The binder covered a mostly helical face of a DUF1871 family protein from Sphingomonas, where a hydrophobic patch was bordered by charged side chains and both ends of the chain.

Target: MIPKLEAIKHLFLHEWDPIGVVEFPEAADEYDSYALRVFTALHSGATEQDIADYLTWLELDHMGLSVSSGRSEAIACKVIEIHASVPSA

Starting design, a 69-residue minibinder: MSKKEILKEIVKEMRKAFLSAKEFKEFLEAIREDDSSIADIVDEIIEIAEKEYASNKEKAYEKIDKILQ

Predicted complex (target, then binder):
Amino acid sequence: MIPKLEAIKHLFLHEWDPIGVVEFPEAADEYDSYALRVFTALHSGATEQDIADYLTWLELDHMGLSVSSGRSEAIACKVIEIHASVPSA
Amino acid sequence: MSKKEILKEIVKEMRKAFLSAKEFKEFLEAIREDDSSIADIVDEIIEIAEKEYASNKEKAYEKIDKILQ
């Protein structure tokens, strides 16, 4: 598997998880399409704020949630850390 | 796990994501950039994307499946 993409998937499931599916193994791929798009965005030059805005948009529009203060920003920061620190194969 | 087997799994995820033609190509370019060891196979898939994906996504995936066995 692609290590950077897998790290983003893991982050989304275990730390972001806005609809609370981490306890259900059959839903482990719930956020994979979002991780894929974030991975692509990083390689296209997306900033931390771009990532945070995308996560907020997903929570509001795709999940119908009220946005928690600071979660999208905290997760986006970790996405940027993954992009900078997880080696490319 | 072989490079083709890794890509088979990635392609399964791409199918489930319902990517636009632009998203499909951009993701493959990101994969190519991130993992140069599979770049030759990814380049073949990008060529299929440029020729087939916008007009017939299912035909594009059929050709990709053949490349990956």

Every structure and effect on binding here was computed from a prediction of the interface, and none was measured.

## Trial 1

Glu9Phe/Ala17Gln/Phe27Thr replaced a glutamate with no steady contact, an alanine against target Ser33 and Arg37, and a ring resting on target Leu5, Leu36 and Phe39. The combination was predicted to hurt binding badly. Phe9 only grazed the target and Gln17 hydrogen-bonded to Arg37, while Thr27 kept just Leu36. Lost hydrophobic packing probably contributed, as did broken salt bridges to target Lys9 and Asp29.

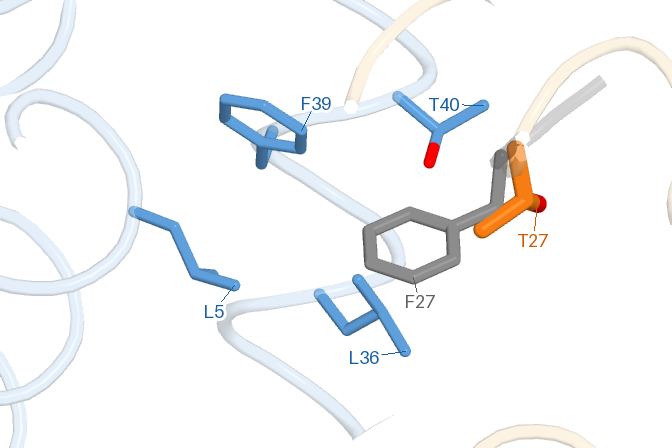
Phe27Thr near target Leu5, Leu36 and Phe39, with the old side chain gray, the new one orange and target residues blue. The close-ups each come from a single predicted structure, whose polar contacts are dashed; some don't hold up in repeat predictions, and the text doesn't count them.

## Trial 2

Ile6Thr/Ala17Pro/Phe18Tyr changed residues that lay against target Met1, sat on Ser33 and brushed Arg37, respectively. The variant was expected to bind far less tightly than the starting design. No reliable pose emerged, but proline may have distorted the end of the first helix, where the Ala17 backbone had hydrogen-bonded to Arg37.

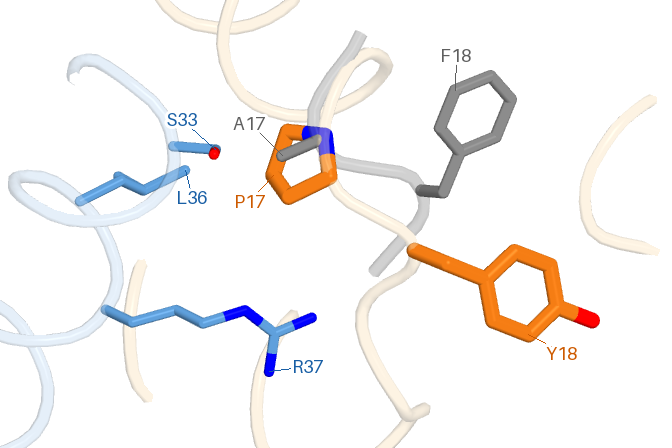
Ala17Pro/Phe18Tyr near target Ser33, Leu36 and Arg37.

## Trial 3

Lys16Arg/Asp35Asn altered a lysine paired with target Asp29 and a loop aspartate against target Ala89. Predicted affinity held about level, so the starting design stayed. Arg16 bridged to both Asp29 and Asp32 on the target, and Asn35 also reached Ile2. An extra salt bridge may be worth little where water competes for the charges.

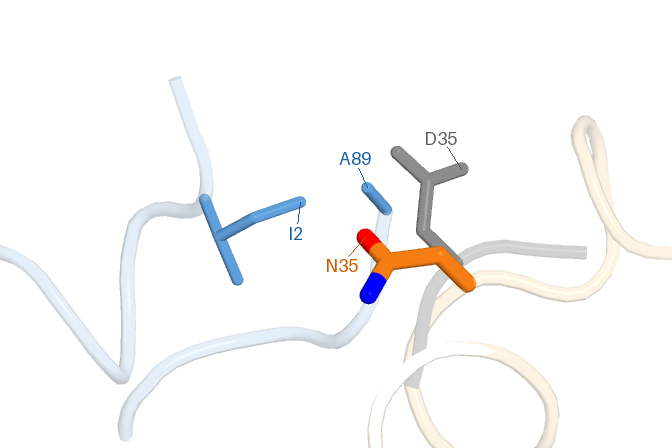
Asp35Asn near target Ile2 and Ala89.

## Trial 4

In Lys3Pro/Ile10Leu/Asp35Asn, the lysine had no steady contact, the isoleucine touched target Ile2, and the aspartate touched Ala89. These mutations helped predicted binding and were carried forward as the best design so far.

Pro3 stayed off the target, Leu10 lightly touched Ile2 and Leu5, and binder Ile6 gained contact with Ile2. Asn35 packed on Ile2 and Ala89 and hydrogen-bonded to the Ala89 backbone. A neutral amide may suit the target's C-terminus better than an acid, but Asn35 had brought no overall gain in trial 3, so it could not take the credit alone.

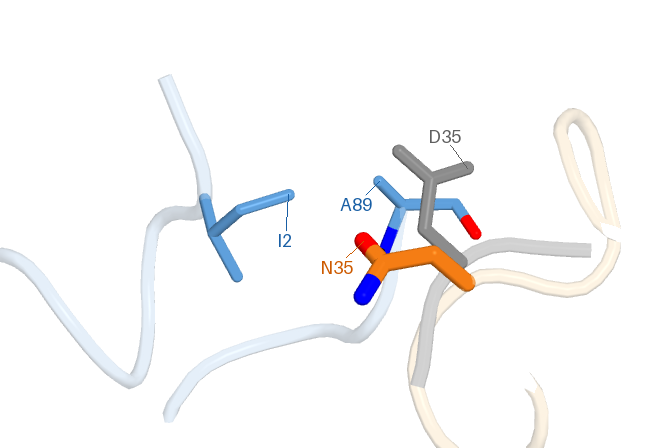
Asp35Asn beside target Ile2 and Ala89.

## Trial 5

Leu10Phe/Ala30Ser/Asp34Tyr changed a leucine near target Ile2, an alanine against Phe39 and His43, and an aspartate that formed a salt bridge with target Lys4 and hydrogen bonds with His43 and Ser88. Predicted binding was far weaker than for the best design so far. The complex could not be modelled with confidence, plausibly because a bulky, neutral tyrosine could not maintain that polar network.

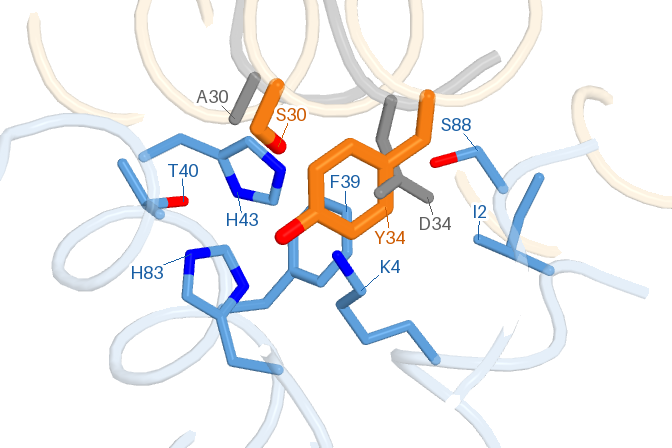
Asp34Tyr/Ala30Ser laid onto the earlier design's pose, near target Lys4, Phe39, His43 and Ser88.

## Trial 6

Leu19Val/Glu33Ala shortened side chains resting on target Leu36 and His43, respectively. As a result, computed affinity dropped sharply. There was no dependable pose to inspect, though valine may have been too short to cover Leu36 from the binder's loop.

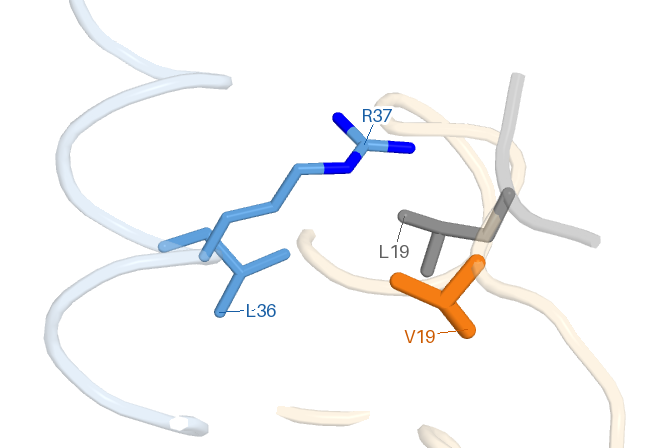
Leu19Val near target Leu36 and Arg37.

## Trial 7

Leu19Arg/Phe27Tyr/Asn35Ile replaced the leucine on target Leu36, the ring on the hydrophobic patch and the amide bonded to Ala89. The set was predicted to hurt binding severely. The binder's placement became uncertain, perhaps because a charge and a hydroxyl were brought to a nonpolar surface while isoleucine gave up a side-chain hydrogen bond.

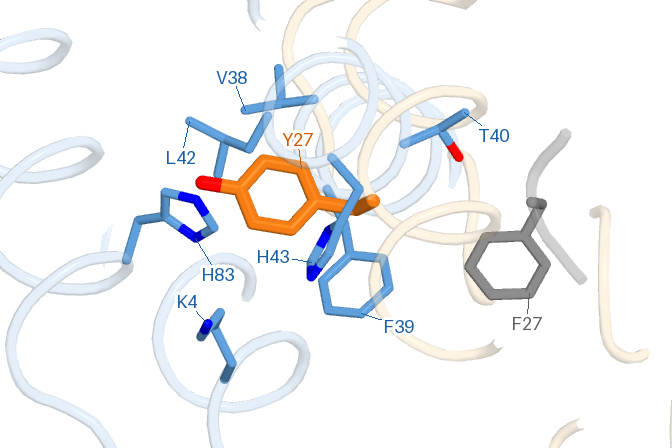
Phe27Tyr laid onto the earlier design's pose, near target Phe39, Thr40 and His43.

## Trial 8

Glu13Leu/Ala30Val changed a glutamate paired with target Lys9, though close to the like-charged Glu6, and the alanine against Phe39 and His43. The variant was expected to bind much less tightly.

Leu13 packed on target Lys9, Asp32 and Leu36, and Val30 added Thr40. However, the salt bridge was gone, binder Phe27 lost Leu5, and binder Ala17 lost its hydrogen bond to Arg37. The larger valine may have pushed the binder off its seat.

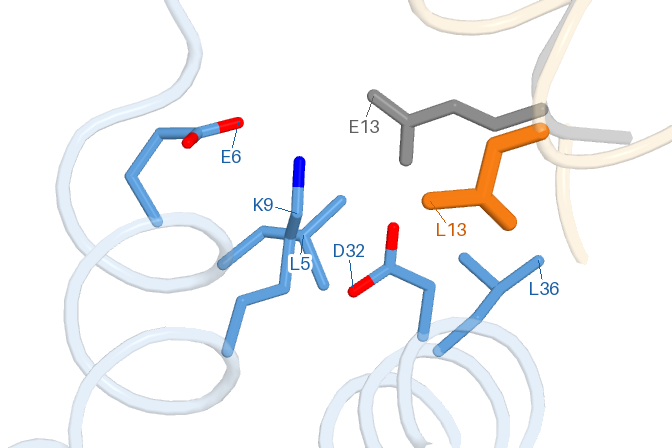
Glu13Leu near target Glu6, Lys9, Asp32 and Leu36.

## Trial 9

Glu13Asp/Ile31Val/Asp34Glu resized the acid paired with target Lys9, the isoleucine on Ile2 and Phe39, and the acid paired with Lys4. Modelled affinity was about unchanged, and the mutations were not kept. Both salt bridges survived and Glu34 reached Ile2, but Val31 only skimmed its partners. Keeping the charges probably preserved the fit, with small gains and losses possibly cancelling.

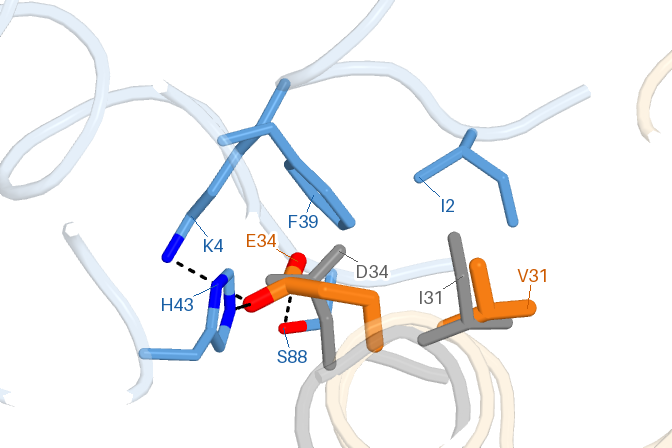
Asp34Glu/Ile31Val near target Ile2, Lys4, Phe39 and His43.

## Trial 10

Ala17Met/Phe27Trp/Ser37Trp enlarged binder residues that sat on target Ser33, covered the hydrophobic patch and grazed Ala89, respectively. Together they were predicted to hurt binding greatly. No convincing complex was found, and crowding was a plausible cause, since alanine and phenylalanine already lay against the target.

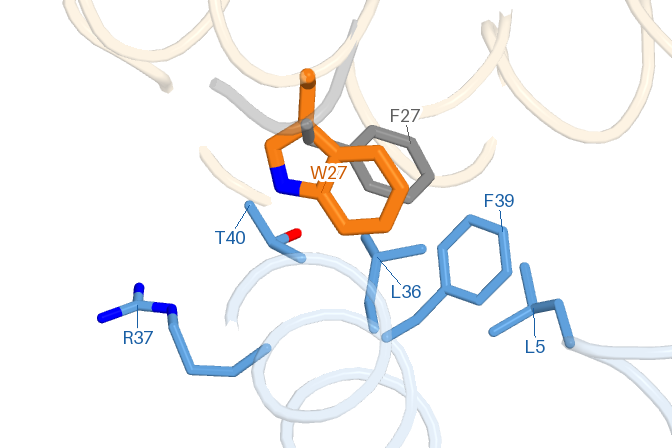
Phe27Trp near target Leu5, Leu36 and Phe39.

## Trial 11

Phe27Leu/Asp34Asn changed the ring on target Leu5, Leu36 and Phe39, along with the acid facing Lys4. The variant was expected to bind far more weakly than the best design so far. Its pose was unresolved. Although both swaps look conservative, leucine offers less surface and asparagine cannot form a salt bridge, so either could have been responsible.

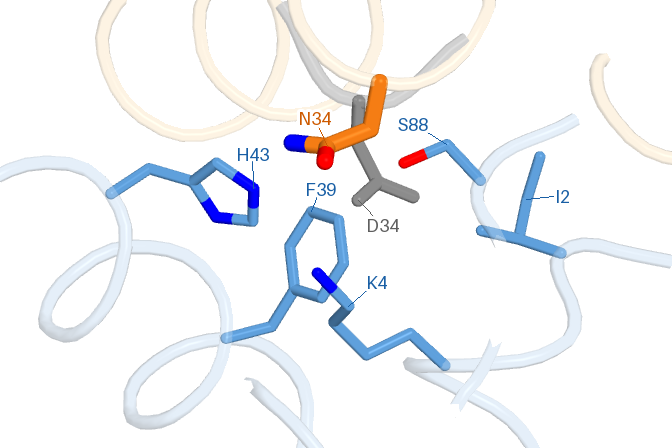
Asp34Asn laid onto the earlier design's pose, near target Lys4, His43 and Ser88.

## Trial 12

Glu13Val/Ile31Met/Asp34Asn replaced the acids paired with target Lys9 and Lys4, plus the isoleucine on Ile2 and Phe39. Predicted affinity fell steeply as a result. Without a trustworthy pose, the likeliest explanation was that both lysines had lost their partners, although the flexible methionine may also have packed poorly.

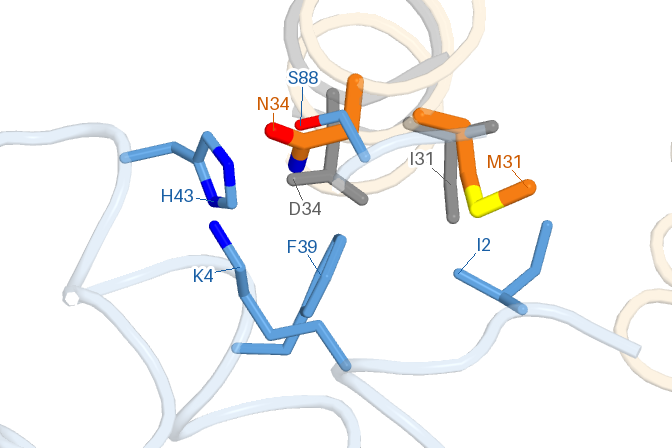
Asp34Asn/Ile31Met laid onto the earlier design's pose, near target Ile2, Lys4 and Phe39.

## Trial 13

Leu19Lys/Asn35Ile/Ile38Leu altered residues that rested on target Leu36, hydrogen-bonded to Ala89 and brushed Ile2, respectively. The calculation indicated major harm to binding, and it gave no firm placement. As in trial 7, a positive charge at binder position 19 came with the loss of Asn35, so their effects could not be separated.

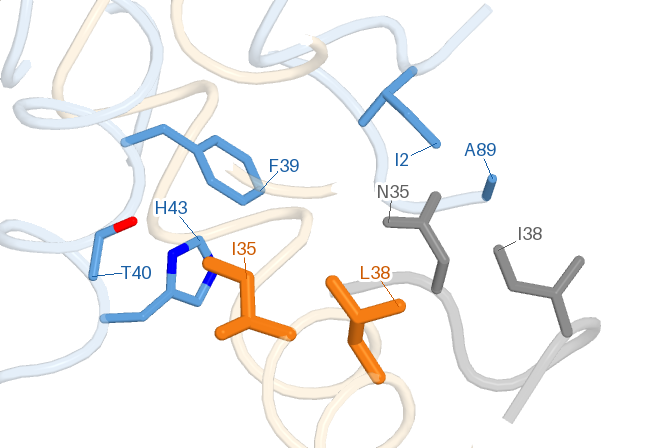
Asn35Ile/Ile38Leu laid onto the earlier design's pose, near target Ile2, Phe39 and Ala89.

## Trial 14

Glu33Asp/Asp34Asn changed neighbors that both touched target His43, the second also pairing with Lys4. This variant was expected to bind much less tightly. No reliable pose was obtained. The recurrence of Asn34 pointed to the missing charge, though shortening binder residue 33 may have contributed.

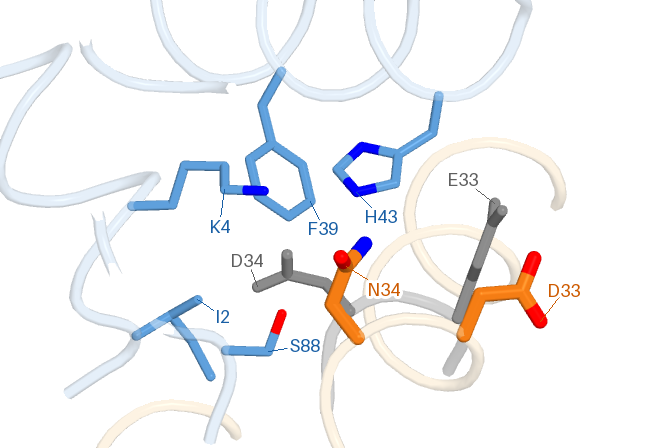
Asp34Asn/Glu33Asp laid onto the earlier design's pose, near target Lys4, His43 and Ser88.

## Trial 15

Glu26Leu/Asp34Glu replaced a glutamate grazing target Thr40 and the aspartate bonded to Lys4, His43 and Ser88. Predicted affinity increased, and both mutations were kept in the new best design so far.

Leu26 lightly touched target Thr40 and Ser44. Glu34 retained the salt bridge and hydrogen bonds to His43 and Ser88 while also packing on Ile2 and Lys4. Binder Asn35 gained a hydrogen bond to the target's Met1 backbone, although binder Ile6 and Glu33 lost contacts. The longer acid may have fitted better, but it had also appeared in the level result of trial 9, so neither mutation could be singled out.

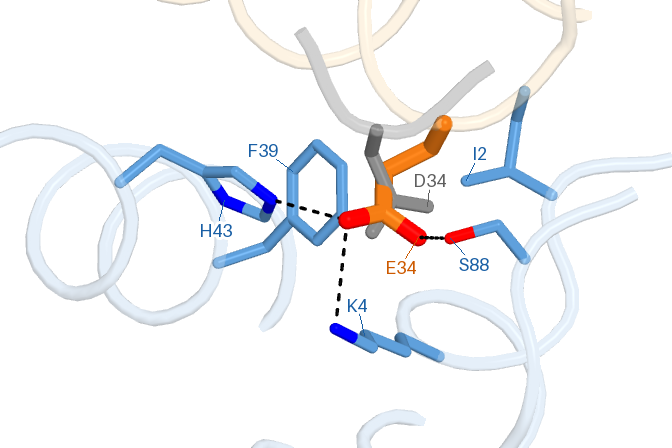
Asp34Glu near target Ile2, Lys4, His43 and Ser88.

## Trial 16

Glu13Gln/Leu26Pro/Glu34Asn changed the acids facing target Lys9 and Lys4 and the leucine near Thr40 and Ser44. The combination was predicted to hurt binding heavily. The model settled on no clear pose, probably because the amides could not form salt bridges and proline disturbed the second helix.

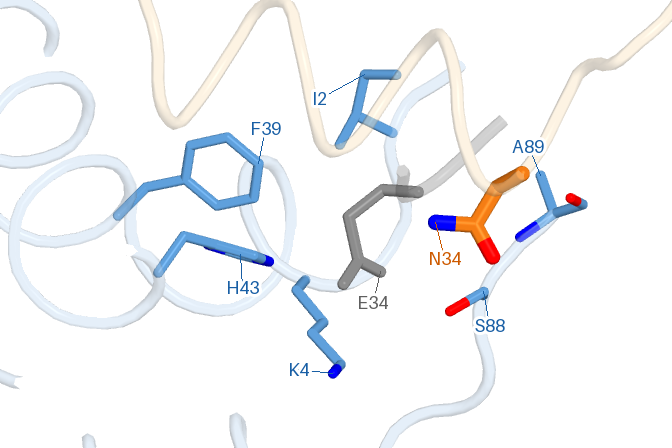
Glu34Asn laid onto the earlier design's pose, near target Lys4, His43 and Ser88.

## Trial 17

Met1Ile/Leu10Phe/Phe27Thr altered the binder's first residue, which had no steady contact, the leucine on target Ile2 and the ring on the hydrophobic patch. The variant was expected to bind far less tightly than the best design so far.

Phe10 spread across target Met1, Ile2 and Leu5, and Thr27 hydrogen-bonded to Thr40. Yet Thr27 no longer reached Leu5 or Phe39, binder Leu19 lost Leu36, and binder Ile31 lost Phe39. As in trial 1, new contacts apparently could not replace the central ring.

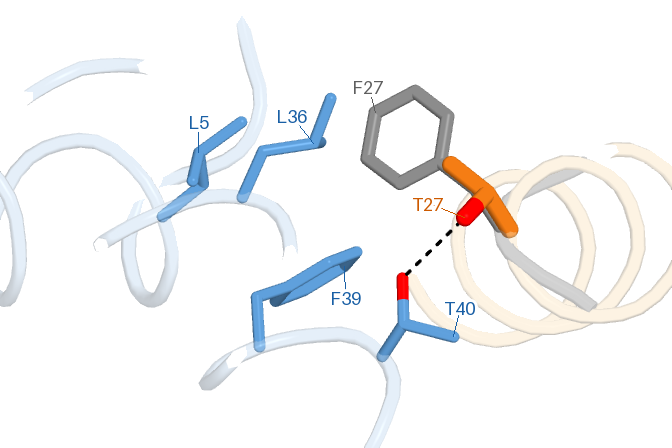
Phe27Thr near target Leu5, Leu36, Phe39 and Thr40.

## Trial 18

Glu13Trp/Lys16Gln/Glu34Tyr replaced the partners of target Lys9, Asp29 and Lys4, respectively. Computed affinity decreased greatly. The binder could not be placed with confidence, likely because these salt bridges were removed and bulky rings were introduced at charged sites.

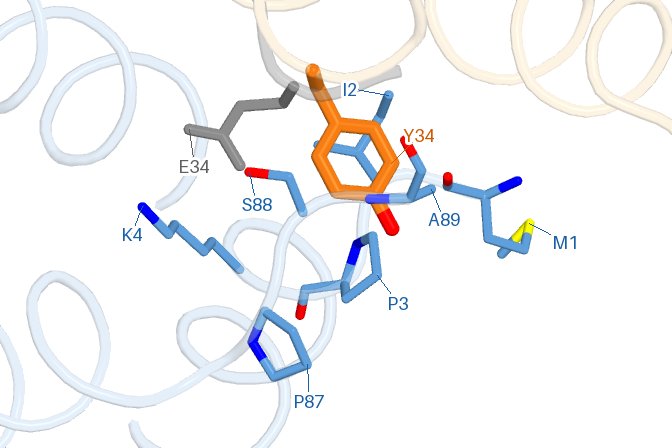
Glu34Tyr laid onto the earlier design's pose, near target Ile2, Lys4 and Ser88.

## What the predictions favor

The overall best came from trial 15 and carried Lys3Pro/Ile10Leu/Glu26Leu/Asp34Glu/Asp35Asn. It had a confidently modelled interface and was predicted to bind far better than the start.

Final design: MSPKEILKELVKEMRKAFLSAKEFKLFLEAIREENSSIADIVDEIIEIAEKEYASNKEKAYEKIDKILQ

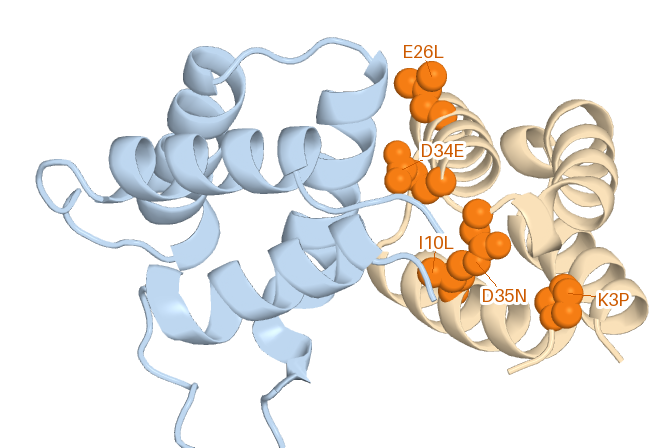
The final complex, with the target pale blue, the binder pale orange and side chains that differ from the start as orange spheres.

Since mutations always came in groups, the preferences at individual positions are inferences. The predictions favored a hydrophobic center, with binder Phe27 over target Leu5, Leu36 and Phe39, supported by Leu19 on Leu36, and Leu10 and Ile31 on Ile2. Small alanines suited binder positions 17 and 30, where the helices lay against the target.

Around that center, they favored an acid at binder position 34 for target Lys4, His43 and Ser88, another at 13 for Lys9, and a base at 16 for Asp29. Binder Glu23, never varied, paired with target Arg37, while Asn35 offered hydrogen bonding to the backbone at the target's termini.

The changes to avoid, on these predictions, were replacing binder Phe27, neutralizing position 13 or 34, shortening or charging Leu19, enlarging the interface alanines, and putting proline into the contact stretches of the helices.